# Nanobody replacements against a YlxR family protein

Target, a YlxR family protein from Nocardiaceae: MRTCVGCKKRVPTVDLLRVVVGRTGVIPDVRRRLPGRGAWLHLDPSCLDNAVRRRAFGRALRVPGTVDLSAVHTYIAGVEAVGDGPERSTSSAQSHTGRSAVPDEKNRHQH

Starting nanobody: QVQLQESGGGLVQPGGSLRLSCAASGFTSSNSMLSWVRQAPGEGREWVSSIIVASGSTYYADSVKGRFTIARDNVKNTLYLLMDSLKSDDTAVYYCAKLTYDRRTSSGEQYWGQGTQVTVSS

The predicted pose of the binder on its target:
């Protein structure tokens, strides 16, 4: 059980994305393996918006000032409705219309 | 069945402007986030901008801040991206995306348009 920094509700971690401080800002920790203090967030857009408006990421992650959330926005904008396990390399969308078009990492982005 | 349809892309010279539109069919619930995401040839997808339906809050990637404006017409259910001061680095296919999250199932439904090409070249 963890508290979502957006809605402040204590829920099972299966429902939450862990985020941590990375080199250039706050980054998603989908596999929950990155070191350091984490914050937890629903993939619900209202939770992201609430957390930003309340400056909850800085408080939860113990960082001063404004934090860069571009990586979190990228993750949430690119997430499909289909299983968000370790990676999407094994998942396949179930759709008669072929709506499984969440982009995978075609490029191995270096930093 | 298309829920999102982009338009307004085209060829423009550096320094030029374009306005992209994304018509959404059906209802857009208040728990949705609408986004523009772009992909240049041979590159990964890059988030550009988002608007939160419930609050109207807008967010921009640093690469476009000050040059691009996201806006939504609630009556027409249409998302816009006004692009000014275009550079060659802005050349990409621009996608409109909608994420609607359902707390009952702890899942999001995500829809993408087909994309509209923006080409900035002299």
């Amino acid at each position: 059980m963890r508290t979502c920094v957006g809605c402040k509700k204590r829920v099972p971690t299966v429902d939450l994305l862990r985020v941590v401080v990375g080199r250039t800002g706050v980054i998603p920790d989908v596999r929950r393996r990155l070191p350091g203090r984490g914050a937890w967030l629903h993939l619900d857009p209202s939770c992201l918006d609430n957390a930003v408006r309340r400056r909850a990421f800085g408080r939860a992650l113990r960082v001063p000032g404004t934090v860069d959330l571009s990586a979190v926005h990228t993750y949430i904008a690119g997430v499909e409705a289909v299983g968000d396990g370790p990676e999407r390399s094994t998942s396949s969308a179930q759709s008669h219309t072929g709506r499984s078009a969440v982009p995978d990492e075609k490029n191995r982005h270096q930093h | 069945q298309v829920q999102l349809q982009e338009s307004g892309g085209g060829l423009v010279q550096p320094g030029g402007s374009l306005r992209l539109s994304c018509a959404a069919s059906g209802f857009t619930s208040s728990n949705s986030m609408l986004s523009w995401v772009r992909q240049a040839p041979g590159e990964g997808r890059e988030w550009v901008s988002s608007i939160i339906v419930a609050s109207g809050s807008t967010y921009y990637a640093d690469s476009v801040k000050g040059r691009f404006t996201i806006a939504r017409d609630n009556v027409k259910n249409t998302l816009y991206l006004l692009m000014d001061s275009l550079k060659s680095d802005d050349t990409a296919v621009y996608y409109c995306a909608k994420l609607t999250y359902d707390r009952r199932t702890s899942s999001g439904e995500q829809y993408w348009g087909q994309g509209t090409q923006v080409t900035v070249s002299s």

The site is largely helical. Binder CDR2 gathers around target D49, CDR1 meets target P45, and framework W47 rests against target S70, H73 and T74. CDR3 reaches target D15, H42 to P45, I76 and A77. Numbering is sequential along each chain, with no antibody scheme.

All structures and binding effects here are computed, not measured. Each variant is built on and compared with the template, the best design so far.

## S106K

Might this variant be expected to bind more poorly?

Result: No; predicted binding is similar. CDR3 serine hydrogen-bonds to target D15, whereas lysine simply lies against it. The starting design remains the template.

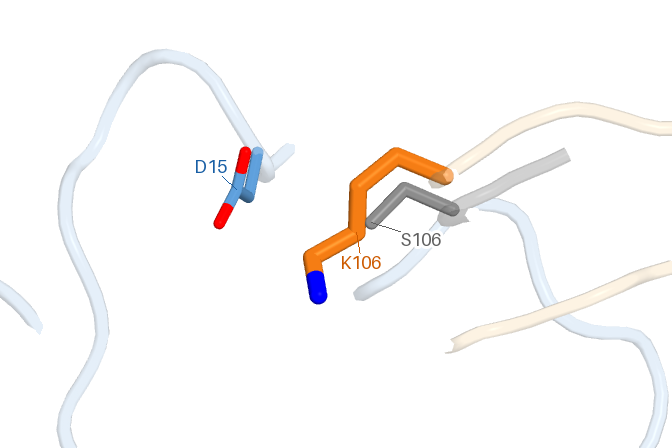
S106K beside target D15, with the old side chain gray, the new one orange and the target blue. Dashes in these pictures mark polar contacts in a single prediction; the description keeps to bonds found in a majority of the models.

## R103S

Is R103S a gain, a loss or a wash?

Result: A predicted wash, so R103 stays. CDR3 gives up a salt bridge to target D44 and contact with target H42, suggesting that neither is essential.

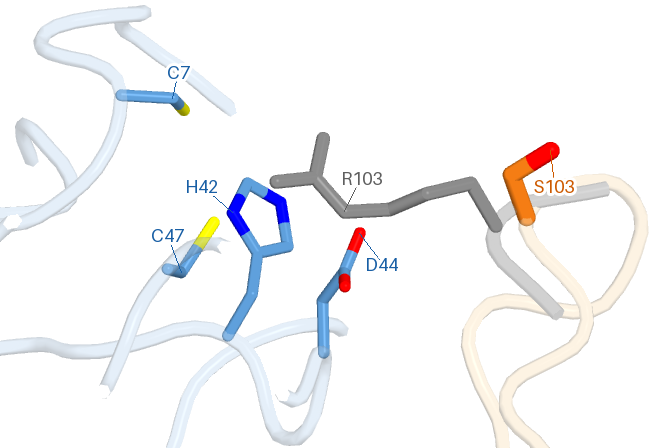
R103S near target H42 and D44.

## S55R and S106K

Does this pair make the binder less effective?

Result: No, it is predicted to bind better. In CDR2, R55 replaces a hydrogen bond to target D49 with a salt bridge and leans against target R53 despite their like charges. K106 now forms a salt bridge with target D15. As the binder resettles, its M33 reaches target A77 and its I52 reaches target P45, while its R103 leaves target H42.

S106K alone is neutral, which points to R55 or the combination. Both replacements enter the template.

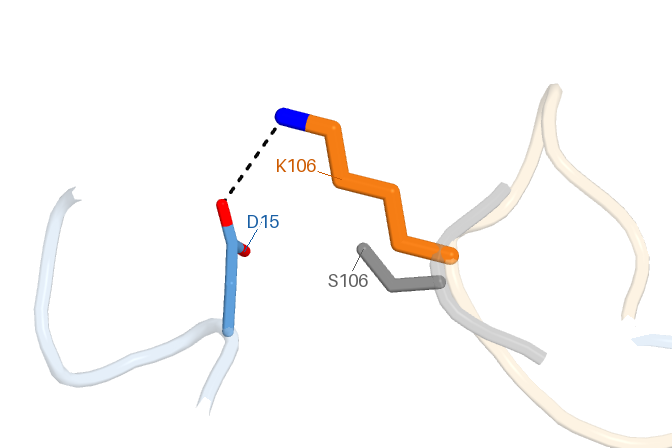
S106K beside target D15.

## R55Y and E109L

True or false: this variant binds less tightly than the template.

Result: True, far less tightly in the prediction. Tyrosine still touches target D49 and R53 and hydrogen-bonds to target N50, but the salt bridge disappears. In CDR3, E109 only grazes target H96 and G98, and leucine finds no lasting partner. The lost salt bridge may matter, though neither replacement is isolated.

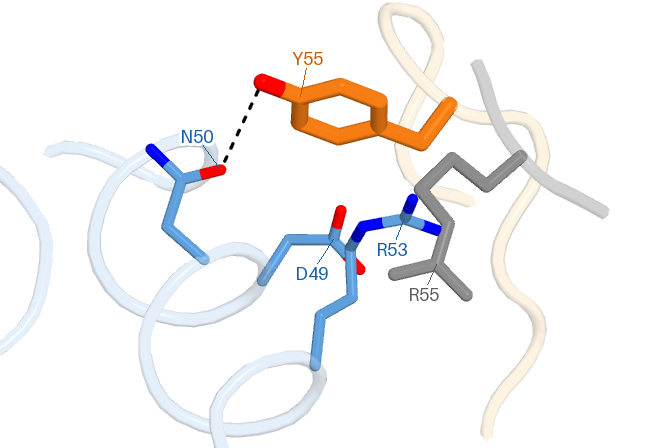
R55Y among target D49, N50 and R53.

## R55D

Might R55D be expected to weaken binding?

Result: Yes, much poorer binding is expected. The variant cannot be placed reliably, so its contacts are unknown. A plausible cause is repulsion from target D49, which arginine attracts. The template keeps R55.

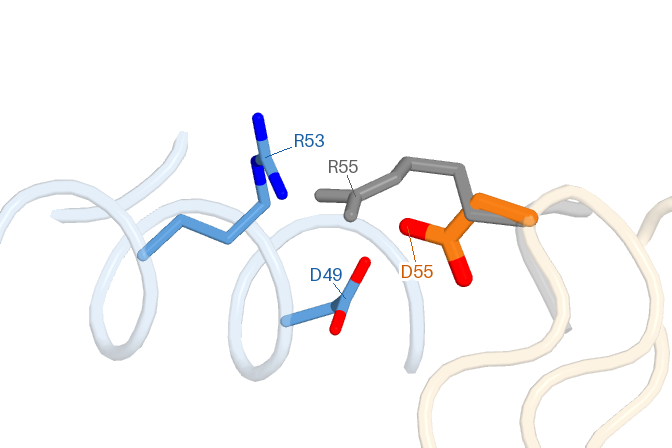
R55D overlaid on the template's pose, near target D49 and R53.

## N31D and S50R

Quick check on this pair: gain, loss or wash?

Result: A large predicted loss. In the template, CDR1 N31 skims target P45 and CDR2 S50 skims target H73; the variant has no dependable binding arrangement. Arginine may crowd the interface, but the aspartate could also be responsible.

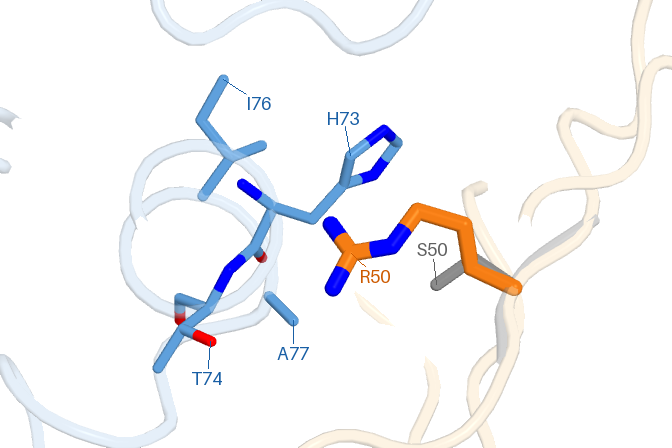
S50R overlaid on the template's pose, near target H73, T74, I76 and A77.

## S32W

Does S32W render the binder less effective?

Result: Yes, modelled binding is far weaker. CDR1 serine brushes target P45, while tryptophan makes no stable contact. The binder moves and its I52 loses target P45, so the bulk may disturb neighbouring loops.

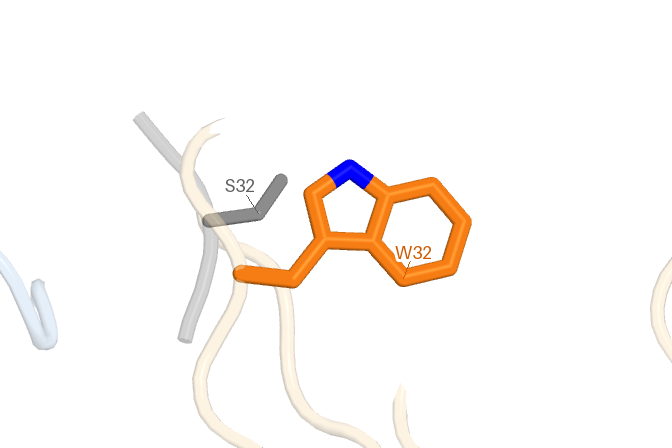
S32W, with no target residue close enough to draw.

## L99Y

True or false: L99Y loosens binding.

Result: False; tighter binding is predicted. Tyrosine keeps this CDR3 leucine's contacts with target P45 and I76, extends to target L43 and hydrogen-bonds to its backbone. Binder framework R45 also meets target V79. The larger ring seems to cover this nonpolar patch more fully, and Y99 joins the template.

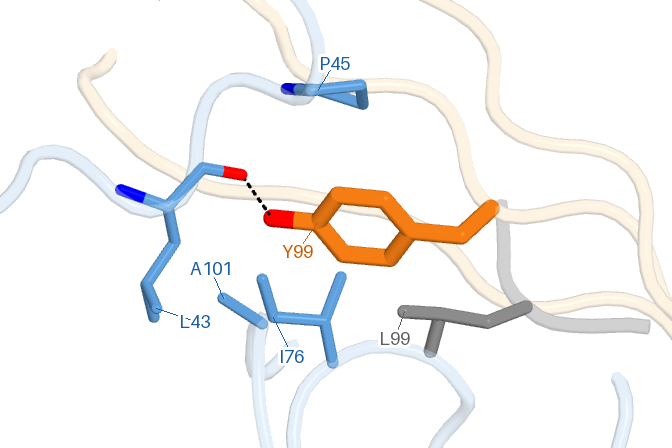
L99Y against target L43, P45 and I76.

## Q110D

Might the Q110D variant bind more poorly?

Result: Yes, far poorer binding is expected. CDR3 Q110, initially hydrogen-bonded to the backbone of target A77, lies against target Q94 in the current template. Aspartate yields no trustworthy pose. Its charge may sit badly near backbone carbonyl oxygens, but that is an inference.

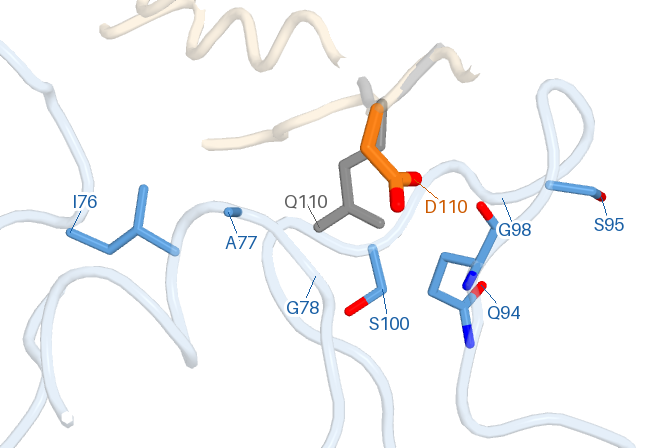
Q110D overlaid on the template's pose, near target A77, G78 and Q94.

## M33W and Y99I

Do these replacements bring a gain, a loss or a wash?

Result: A large computed loss. CDR1 methionine touches target P45, I76 and A77. Tryptophan trades target A77 for L48 and H73 and hydrogen-bonds to the P45 backbone. Isoleucine touches only target A77, surrendering tyrosine's hold on target L43, P45 and I76. Either replacement could be at fault, and new contacts evidently guarantee nothing.

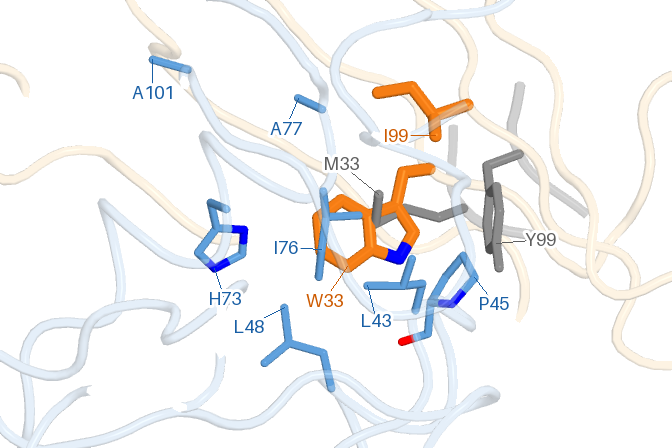
M33W and Y99I among target L43, P45, L48, H73, I76 and A77.

## I52N and S57K

Do I52N and S57K make binding less effective?

Result: Yes, much less effective, by prediction. In the template's CDR2, I52 rests on target P45 and D49, and S57 hydrogen-bonds to that aspartate. The variant settles into no convincing pose. Lost nonpolar contact or crowding by lysine could each outweigh any attraction to target D49.

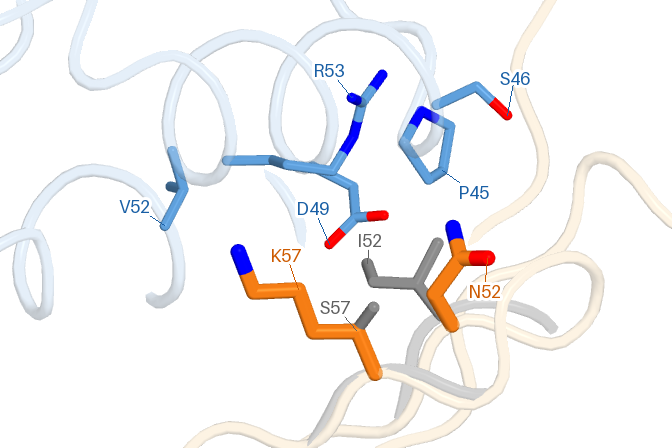
I52N and S57K overlaid on the template's pose, near target P45, D49 and R53.

## R103K

True or false: the R103K variant binds less tightly.

Result: False; modelled binding is roughly equal. Lysine preserves the salt bridge to target D44, and binder Y101 gains contact with target P45 without clear benefit. The template keeps R103.

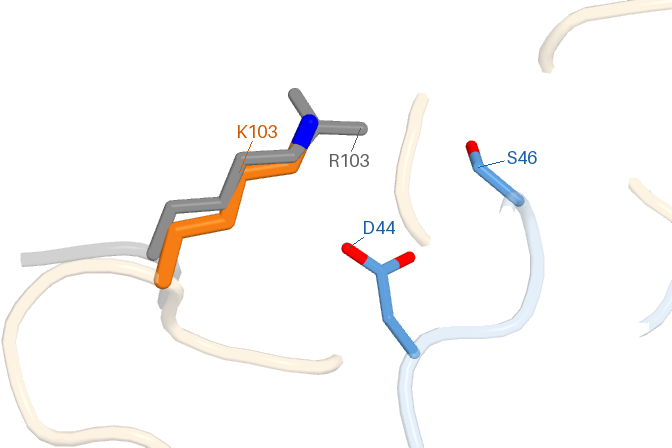
R103K near target D44 and S46.

## S107E and Y111V

Might this pair be expected to impair binding?

Result: Yes, a severe drop is expected. Neither original CDR3 residue engages the target consistently; glutamate merely grazes target T74, and valine has no stable partner. Elsewhere, binder Y99 loses side-on contact with target L43, and binder W112 leaves target V79. The harm may be indirect, through loop shape.

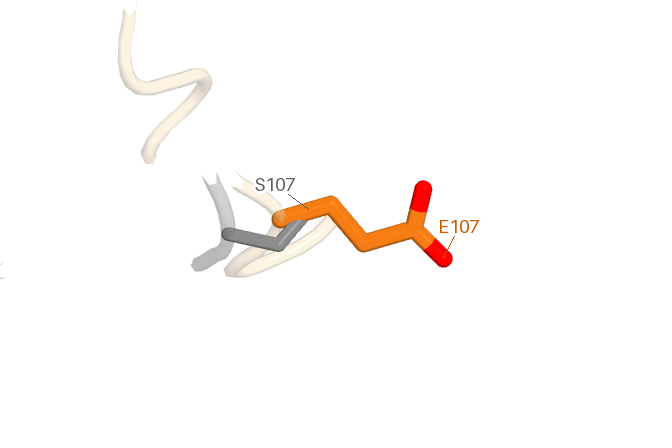
S107E, with the old binder overlaid on the new pose and no target residue close enough to draw.

## Y99F and Y101H

Quick check on these two: gain, loss or wash?

Result: A predicted wash, and neither is kept. Phenylalanine retains contact with target L43, P45 and I76 but lacks the backbone hydrogen bond. Histidine, like tyrosine, touches target L43 and D44, while binder S50 gains a hydrogen bond to target H73. The ring at binder position 99 may matter more than its hydroxyl, although the other changes could compensate.

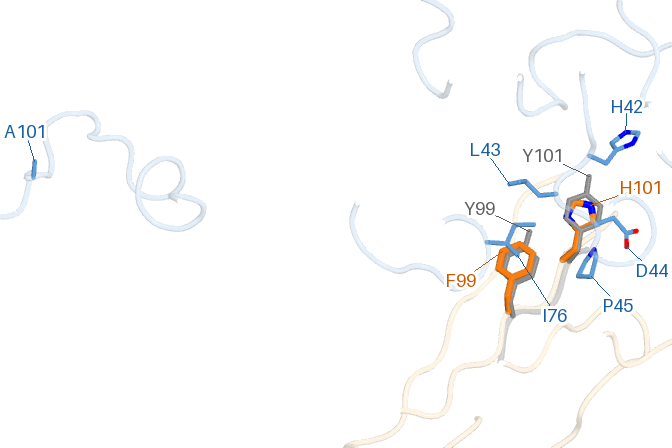
Y99F and Y101H near target L43, D44, P45 and I76.

## Y101K

Does Y101K leave the binder less effective?

Result: No; it is computed to be about equally effective. Lysine loses target L43 but stays against the acidic target D44, and binder R103 gains a hydrogen bond to target S46. These changes may offset each other. Y101 stays.

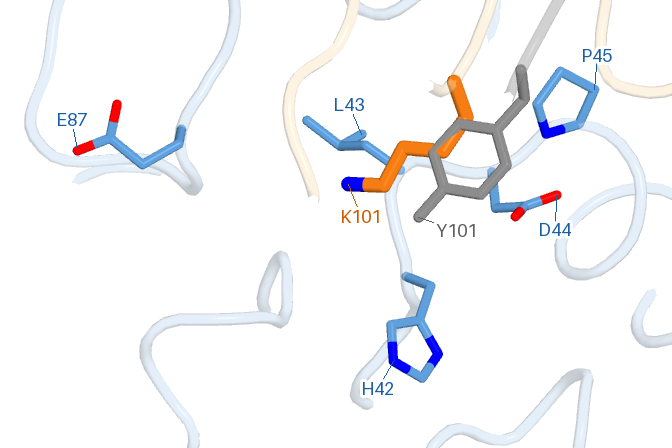
Y101K near target L43, D44 and P45.

## Q110T

True or false: Q110T weakens the binder's grip.

Result: False; it is predicted to bind more tightly. Where glutamine touches target Q94, threonine nestles against target A77 and hydrogen-bonds to its backbone. Binder Y101 also gains target P45, and binder W112 gains target E87. A compact, neutral side chain with hydroxyl and methyl groups appears to suit this helix end. T110 enters the template.

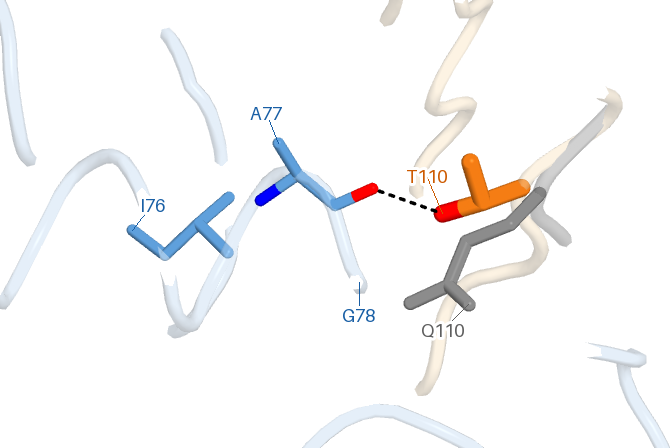
Q110T near target I76, A77 and G78, with the old binder overlaid on the new pose.

## Y101N

Might the Y101N variant bind more poorly?

Result: Yes, poorer binding is expected. Asparagine keeps target L43 and D44 but loses P45. Binder T110 no longer nestles against target A77, and binder W112 leaves target E87. Since lysine is tolerated in the earlier template, short reach is a likelier cause than the missing ring.

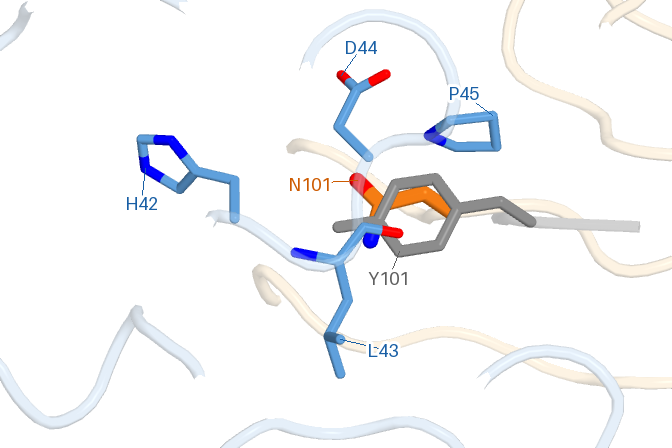
Y101N near target L43, D44 and P45.

## What this target wants

The best design carries S55R, L99Y, S106K and Q110T. Its interface is confidently modelled, and it is predicted to bind far better than the starting nanobody.

Final sequence: QVQLQESGGGLVQPGGSLRLSCAASGFTSSNSMLSWVRQAPGEGREWVSSIIVARGSTYYADSVKGRFTIARDNVKNTLYLLMDSLKSDDTAVYYCAKYTYDRRTKSGETYWGQGTQVTVSS

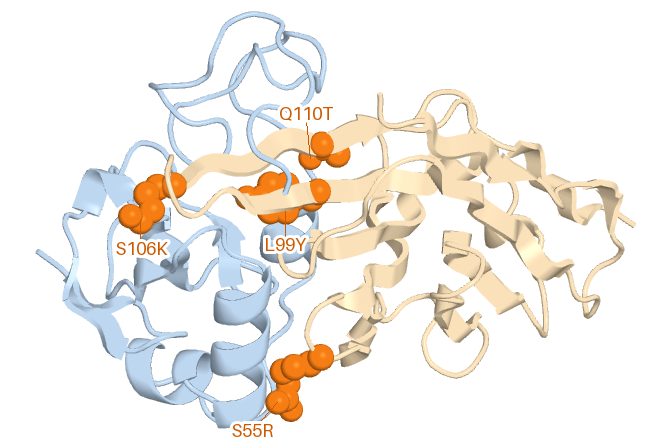
The final complex, with the target pale blue, the binder pale orange and the replaced side chains as orange spheres.

Around target D49, the predictions favor a positive residue at binder position 55, alongside nonpolar I52 and hydrogen-bonding S57 and Y59. Over target L43, P45 and I76, they favor an aromatic ring at binder position 99, with M33 nearby. At target A77, they favor a small, neutral hydrogen-bond donor such as binder T110.

The framework also contributes: binder W47 covers target S70, H73 and T74, binder V37, R45 and W112 surround target V79, and binder R45 forms a salt bridge with target E87. Binder positions 103 and 106 appear forgiving, and 101 accepts tyrosine, lysine or, alongside F99, histidine.

The predictions disfavor aspartate at binder position 55 or 110, tryptophan at 32 and asparagine at 101. Paired replacements at 55 and 109, 31 and 50, 33 and 99, 52 and 57, and 107 and 111 also fare badly, so even residues with little target contact deserve care.